Biochemist: Which surface does the binder cover? The target is a CSD domain-containing protein from Bradyrhizobium, and the design is a 79-residue minibinder.

Target: MSWGKLARWNAEKAFGFVEFDYPPGEDVFCHAAVLQRAGIEPRVGTHLEFEVEEKNGKPRVRWAKRLKTWKDPVETEDTADQMVKLTGSIAHLNEEKGFLFVSRDDQPGVRVYCKYSVLRRAGVPAEVGQRVVFEIGERGGRPCVVAIEVAPRLT

Starting binder: RRWPEVLAETARKNPGISPELAREFERIMAMHVRRVGDERYLNEEDGEDMIIDVYQRTQDVNAADAFADFWDYWKRAQQ

The predicted pose of the binder on its target:
């Protein structure tokens, strides 16, 4: 099993070469039919999962599948700019690894990543079920909690 | 050390890592590979992003925990 990117493409001759991200290897020949069978548009830079076979003593791509990347910014993250406060609860804690997830009252089943240091700096108790008010920002296109506090009470 | 071997070893010790989940871990790691010249490596600081990616792809906080455990093991194995 190999992972890499389409590095070169010759549309007229219907072939290209895939470079390895992992494991290390030399660029491998890929015929257009391989990508066509997979429904992949042959665009240089496309991330691929693939297998190499040997035909007539030469390596080639046997099959490929497109990988989607979370690194590609598709849109500007509006939550950080708007500072919309959301309500929810601490739903999952991993104190050992230093992260947690909060629930959103407005989207049941959705969890948002929160670094433990964000919780600690805000003085919020690290307990599952703790009611919180929080704001979502982004980290490389990834939603995450950027501000959090104990849910306000009328006192 | 090659991450498929380390991941297979981790999966044997943690029944929460199904073959399907192990494949997701490999996909996510492959997308975070960095290059300097001919060298390929995974940056330790990308581990947090990969934990988030695991959650986003699986919608399972337990999968995120399992990746975090694997990532710690991987980092120690590289020292």
């Amino acid at each position: 099993m190999s992972w890499g990117k389409l590095a070169r493409w010759n549309a007229e001759k219907a072939f290209g070469f895939v470079e390895f991200d992992y494991p290390p290897g030399e660029d491998v020949f890929c015929h257009a039919a391989v990508l066509q069978r997979a429904g992949i548009e042959p665009r240089v830079g496309t991330h691929l999962e693939f297998e190499v076979e040997e035909k007539n003593g030469k390596p080639r791509v046997r099959w490929a599948k497109r990988l989607k990347t979370w690194k590609d910014p598709v849109e500007t993250e509006d939550t950080a700019d708007q500072m919309v406060k959301l309500t929810g609860s601490i739903a999952h804690l991993n104190e050992e690894k230093g992260f947690l997830f909060v629930s959103r009252d407005d989207q049941p089943g959705v969890r948002v990543y929160c670094k433990y240091s964000v919780l600690r700096r805000a003085g919020v108790p690290a307990e599952v079920g703790q009611r919180v008010v929080f704001e979502i920002g982004e980290r490389g296109g990834r939603p995450c909690v950027v501000a959090i506090e104990v849910a306000p009470r009328l006192t | 050390r090659r991450w498929p071997e380390v991941l297979a070893e981790t999966a044997r010790k943690n029944p929460g890592i199904s073959p399907e989940l192990a494949r997701e871990f490999e996909r996510i790691m492959a997308m975070h590979v960095r290059r300097v010249g001919d060298e390929r490596y995974l940056n330790e600081e990308d581990g947090e992003d990969m934990i988030i990616d695991v959650y986003q792809r699986t919608q399972d906080v337990n999968a995120a925990d399992a990746f975090a455990d694997f990532w710690d093991y991987w980092k120690r194995a590289q020292q």

Structural biologist: The binder's helices lie across the target's strands and nearby loops, a surface that mixes aromatic rings with charged side chains. All the structures and effects on binding are a prediction model's best guesses, not measurements.

Biochemist: Binder Ile52, in helix 3, rests against target Tyr113 and Arg142. What does I52E do to affinity?

Structural biologist: It lowers predicted affinity sharply, leaving no reliable binding pose. A carboxylate probably suits this space beside an aromatic ring much less than a hydrocarbon does, even with an arginine nearby.

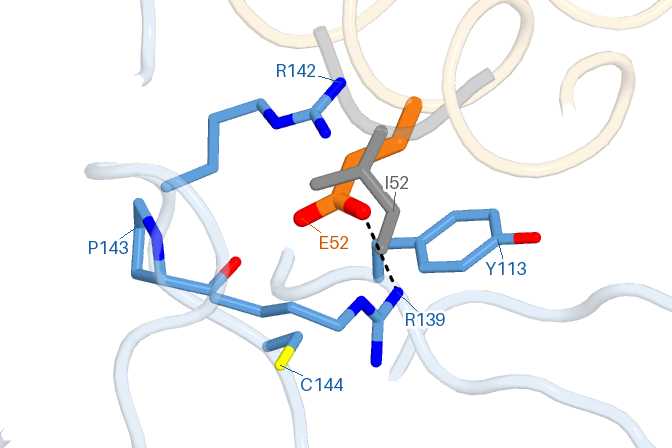
I52E near target Tyr113 and Arg142, with the old side chain gray, the new one orange and target residues blue. Here and below, any dashes link polar atoms that lie close in one sampled model; some don't hold up in repeat predictions, and the text doesn't count them.

Biochemist: Binder Gln56, a turn along, touches target Trp70 and Pro143. Is Q56M expected to make the binder stick better?

Structural biologist: Yes, it improves predicted binding, making this the best design so far. Met56 keeps only the Pro143 contact, but its nonpolar chain may match the proline ring better than an amide does.

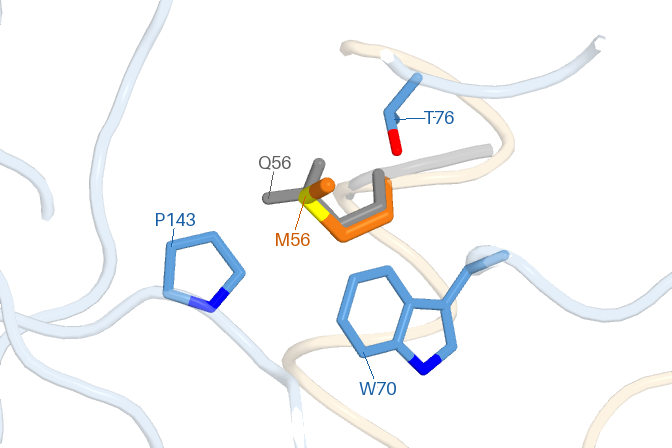
Q56M with target Trp70, Thr76 and Pro143.

Biochemist: Carrying Met56 forward, would modelled binding be better or worse after A64L? Binder Ala64, in helix 4, sits against target Phe101.

Structural biologist: Far worse in the prediction, which cannot place the binder with confidence. There is probably too little room for leucine against that ring.

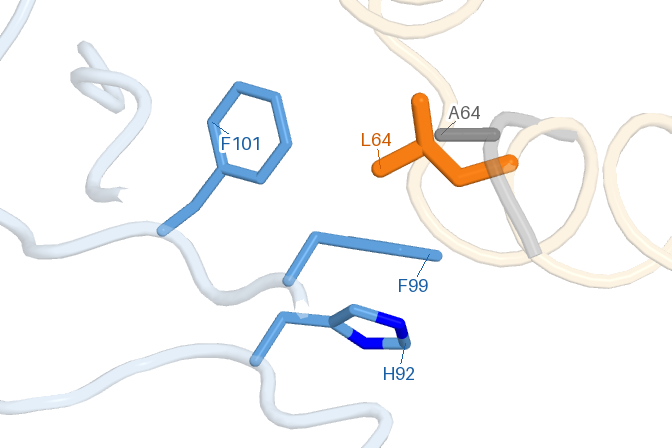
A64L with target His92, Phe99 and Phe101.

Biochemist: Binder Glu48, in helix 3, hydrogen-bonds to target Tyr113 and forms salt bridges with Lys115 and Arg139. What does E48K do to affinity?

Structural biologist: It is predicted to lower it. Lys48 still touches target Arg139, but the hydrogen bond and salt bridges go. This basic patch seems to want an acidic partner.

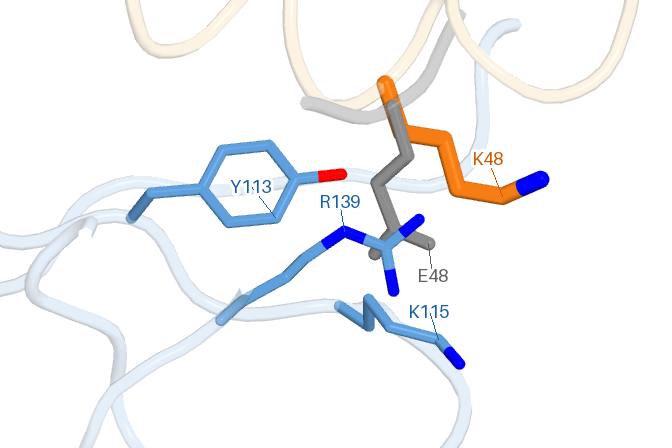
E48K with target Tyr113, Lys115 and Arg139.

Biochemist: Are P4Y, M31R, D49L and V61W together predicted to help it stick? Binder Pro4 touches target Tyr22, and Met31 lies against target Leu67 through Thr69. Binder Asp49 pairs with target Arg139 and Arg142, and Val61 meets target His92, Phe101 and Arg111.

Structural biologist: No, modelled binding worsens, and the binder shifts. Tyr4 has no stable contact, Arg31 hydrogen-bonds to the backbone of target Phe20, and Trp61 adds target Ala91. Leu49 touches the arginines without salt bridges. No single change can be blamed.

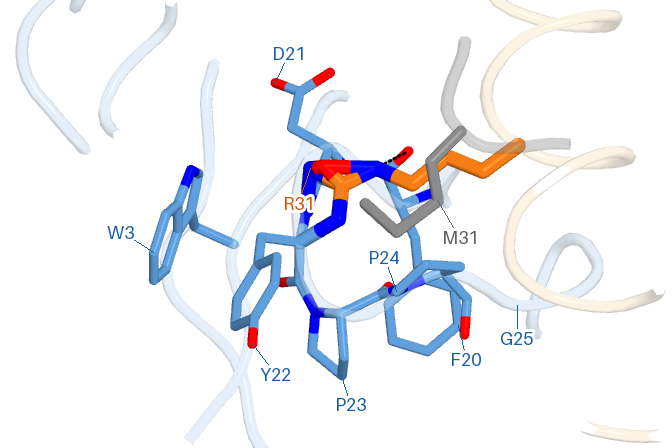
M31R near target Phe20 and Asp21, with the old binder laid onto the new pose.

Biochemist: Is predicted binding better or worse with E26A, R35V, Y55F and M56D? Binder Glu26 touches target Trp3, Arg35 pairs with target Glu19, and Met56 meets target Pro143. Binder Tyr55 lies against target Phe101 and Arg111, hydrogen-bonding to the latter's backbone.

Structural biologist: Much worse, as computed. In a shifted pose, Ala26 meets target Tyr22, Val35 meets target Lys5, and Asp56 pairs with target Arg142. Phe55 keeps the packing but lacks the hydroxyl for the hydrogen bond. That loss may matter, as may losing methionine, but neither is isolated.

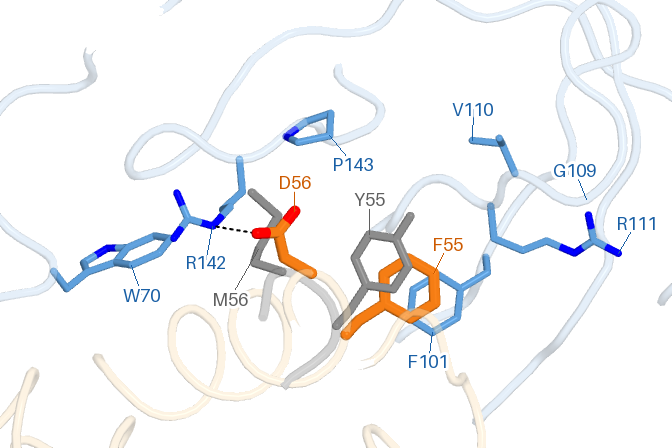
Y55F and M56D with target Phe101, Arg111, Arg142 and Pro143.

Biochemist: Binder Arg57, in helix 3, hydrogen-bonds to the backbone of target Lys68. How does R57Y affect affinity?

Structural biologist: Predicted affinity holds steady, so Arg57 stays. Tyr57 loses that bond and only grazes target Trp70, suggesting the bond itself is dispensable.

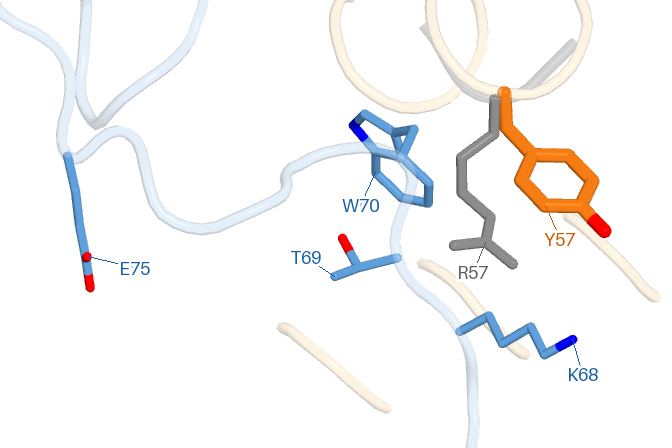
R57Y with target Lys68, Thr69 and Trp70.

Biochemist: Back to binder Ile52, against target Tyr113 and Arg142. Does I52A improve modelled binding?

Structural biologist: No, it is predicted to be far worse. Ala52 still touches both, but binder Glu48 loses its hold on target Tyr113 and its packing against Arg139. Taken with I52E, this suggests the position needs nonpolar bulk, perhaps partly to seat its neighbors.

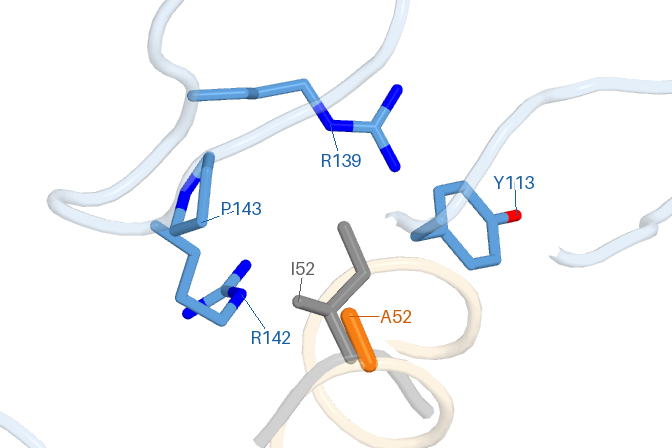
I52A with target Tyr113, Arg139 and Arg142.

Biochemist: Would predicted binding be better or worse after Y55K, replacing the ring that meets target Phe101 and Arg111?

Structural biologist: Far worse, as modelled, and no dependable pose emerges. Lysine gives up the broad aromatic surface and brings a positive charge toward Arg111, both likely costs.

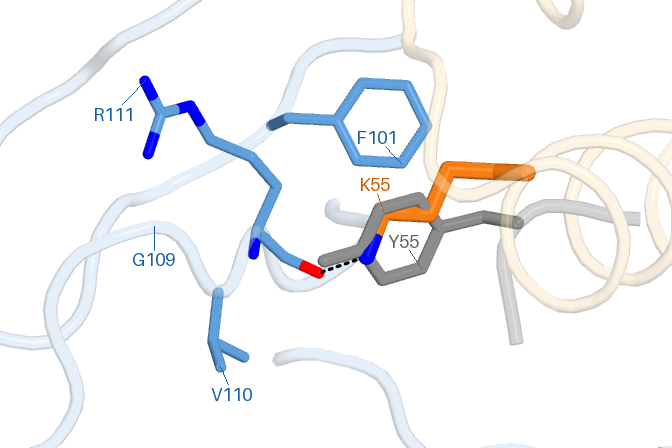
Y55K with target Phe101, Val110 and Arg111.

Biochemist: Binder Ala68, in helix 4, nestles against target Lys97 and Phe99. What does A68E do to affinity?

Structural biologist: Computed affinity falls steeply, and the binder's placement becomes uncertain. Glutamate could in principle pair with the lysine, but it probably crowds a charge against the phenylalanine instead.

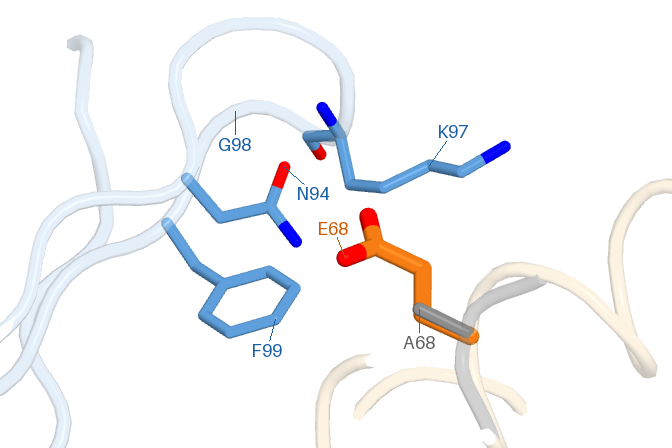
A68E near target Lys97 and Phe99, with the mutant laid onto the earlier pose.

Biochemist: Is combining R2K, E26D, Y55R and V61I predicted to make it stick better? Binder Arg2 brushes target Tyr22 and Pro23, and Glu26 touches target Trp3. Binder Tyr55 and Val61 share target Phe101 and Arg111.

Structural biologist: No, it is expected to bind far worse, with no trustworthy pose to inspect. Y55R is the least conservative change and resembles Y55K, so it is my suspect, though the others could contribute.

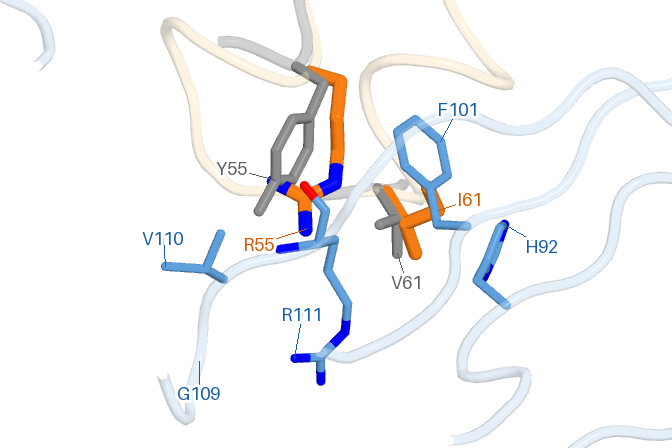
Y55R and V61I near target His92, Phe101 and Arg111, with the mutant laid onto the earlier pose.

Biochemist: Is computed binding better or worse after R57A, trimming the arginine that reaches the backbone of target Lys68?

Structural biologist: Worse, according to the prediction. Ala57 makes no lasting contact, and binder Trp3 loses a backbone hydrogen bond to target Tyr22. Since tyrosine is tolerated here, size may count for more than charge.

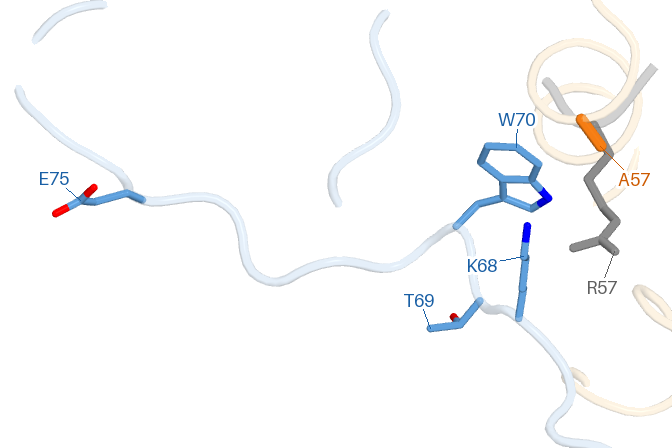
R57A with target Lys68, Thr69 and Trp70.

Biochemist: Binder Arg2, in the opening loop, only skims target Tyr22 and Pro23. What does R2D do to affinity?

Structural biologist: Nothing meaningful is predicted, so Arg2 stays. Asp2 touches and hydrogen-bonds to target Tyr22, while binder Trp3 loses its own bond to that residue. Gains and losses may cancel.

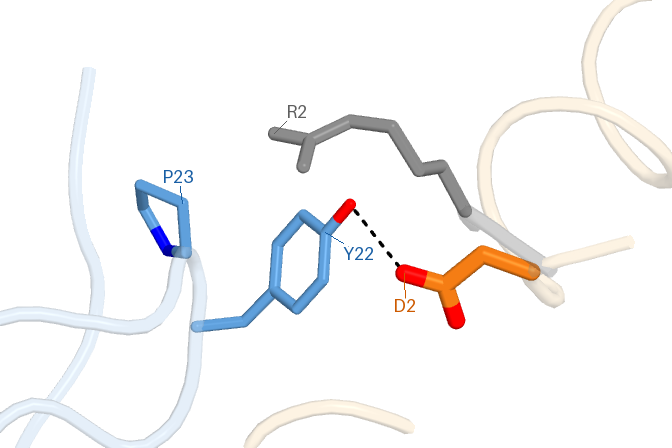
R2D with target Tyr22 and Pro23.

Biochemist: Binder Asp46, in helix 3, has no regular partner on the target. Is D46N expected to help the binder stick?

Structural biologist: Yes, modelled binding improves, and this becomes the best design so far. Asn46 has no stable contact either, but the pose shifts. Binder Met31 gains target Tyr22 and Pro23, and Arg35 gains target Pro24, while binder Trp3 and Glu26 lose contacts. Removing a charge from an acidic stretch may ease repulsion within the binder, but the contacts don't establish a cause.

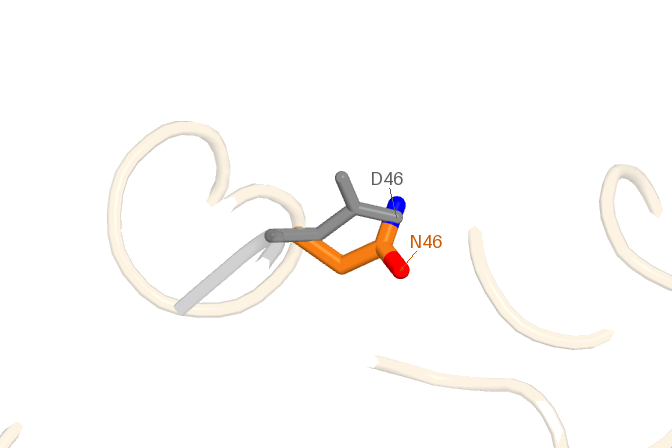
D46N with the old binder laid onto the new pose and no target residue close enough to draw.

Biochemist: Now we carry Asn46 and Met56. Binder Asp49, in helix 3, forms salt bridges with target Arg139 and Arg142, and a backbone hydrogen bond to Arg142. Would predicted binding be better or worse with D49L alone?

Structural biologist: Far worse in the model, with no convincing pose. In this design, those charge pairs probably help hold the helix in place.

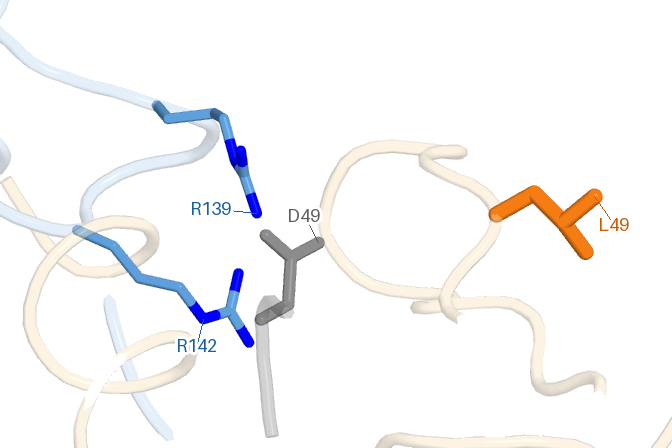
D49L near target Arg139 and Arg142, with the mutant laid onto the earlier pose.

Biochemist: And D49E, lengthening the acid that pairs with those arginines? What happens to affinity?

Structural biologist: Predicted affinity drops heavily, again without a reliable pose. Charge alone seems insufficient here, so aspartate's shorter reach may matter.

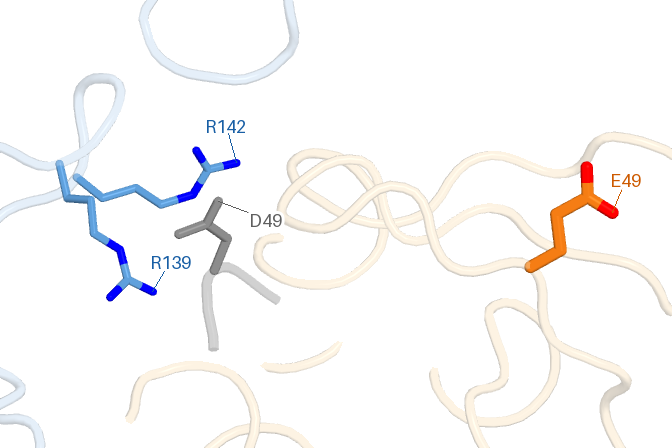
D49E near target Arg139 and Arg142, with the mutant laid onto the earlier pose.

Biochemist: Binder Asp72, in helix 4, lies against target Lys97. Is D72K predicted to make it stick better?

Structural biologist: No, computed binding is much worse. Lys72 forms a salt bridge with target Glu96, as does binder Lys13, but both sit close to the positive Lys97. That repulsion plausibly outweighs the new pairings.

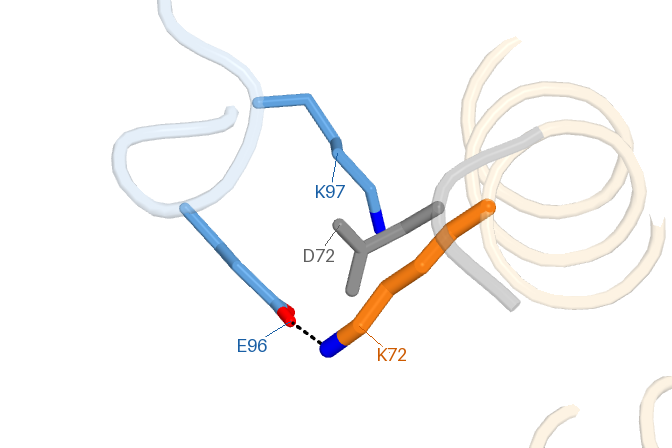
D72K with target Glu96 and Lys97.

Biochemist: Would modelled binding be better or worse after T10F, D49L, N62R and Y73A? Binder Asp49 pairs with target Arg139 and Arg142, and Asn62 grazes target His92. Binder Thr10, in helix 1, and Tyr73, in helix 4, make no consistent contact.

Structural biologist: Better, the prediction says, so all four changes enter the best design so far. The pose shifts, Leu49 lies along target Arg139, Gly140 and Arg142, and binder Asp72 regains a salt bridge with target Lys97. Phe10, Arg62 and Ala73 have no stable target partners. Since D49L alone fares so badly, one or more of them may alter how the helices sit, but the contacts don't show how.

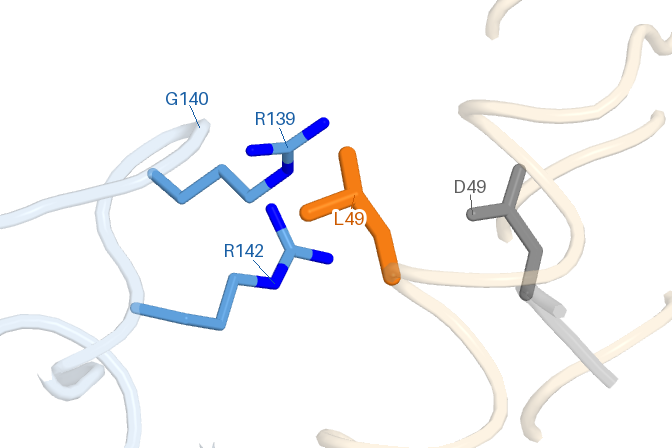
D49L with target Arg139, Gly140 and Arg142.

Biochemist: In that design, binder Glu26, in helix 2, has no lasting target contact. What does E26R do to affinity?

Structural biologist: Expected affinity stays about level, so Glu26 remains. Arg26 finds no partner either, which probably explains why reversing the charge matters little.

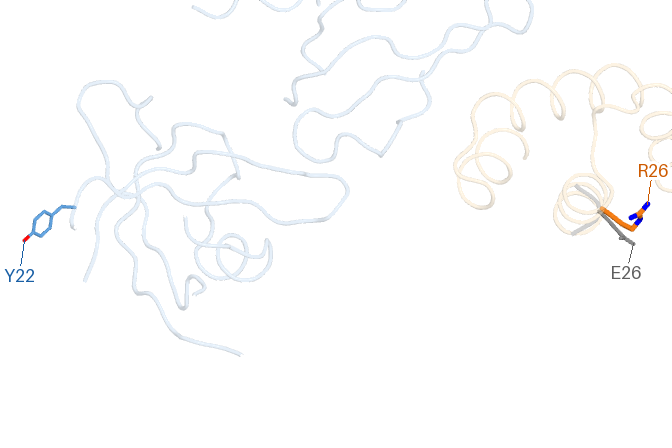
E26R with target Tyr22.

Biochemist: Which design is best overall?

Structural biologist: The one carrying T10F, D46N, D49L, Q56M, N62R and Y73A. It is predicted to bind far better than the start, with a confidently modelled interface.

Final binder: RRWPEVLAEFARKNPGISPELAREFERIMAMHVRRVGDERYLNEENGELMIIDVYMRTQDVRAADAFADFWDAWKRAQQ

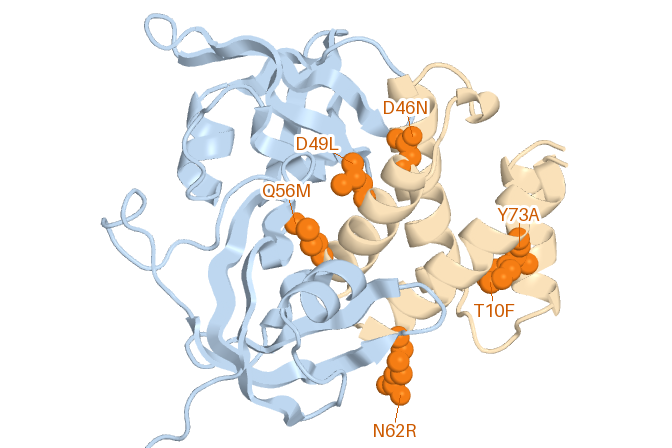
The whole final complex, with the target pale blue, the binder pale orange and side chains that differ from the start as orange spheres.

Biochemist: So what does this target want from a binder?

Structural biologist: The predictions favor an interface carried by helices 3 and 4, fitted closely to the target's rings. They favor a bulky nonpolar Ile52 against target Tyr113, Tyr55 against target Phe101 and Arg111, and Met56 on target Pro143. Binder Ala64 and Ala68 appear to need to stay small, facing target Phe101 and Phe99 respectively.

Around that core, they favor acids facing positive charges: binder Glu48 toward target Lys115 and Arg139, and binder Asp72 toward target Lys97. The final model also pairs binder Asp53 with target Arg142 and hydrogen-bonds binder Asp65 to target His92 and Asn94, though no mutant tests those. Binder position 57 seems to prefer a large side chain. Position 49 depends on context, with leucine favored only alongside the changes at 10, 62 and 73.

The predictions argue against putting charge at binder positions 52, 55 or 68, shrinking Ile52, enlarging Ala64, or turning Glu48 or Asp72 into lysine.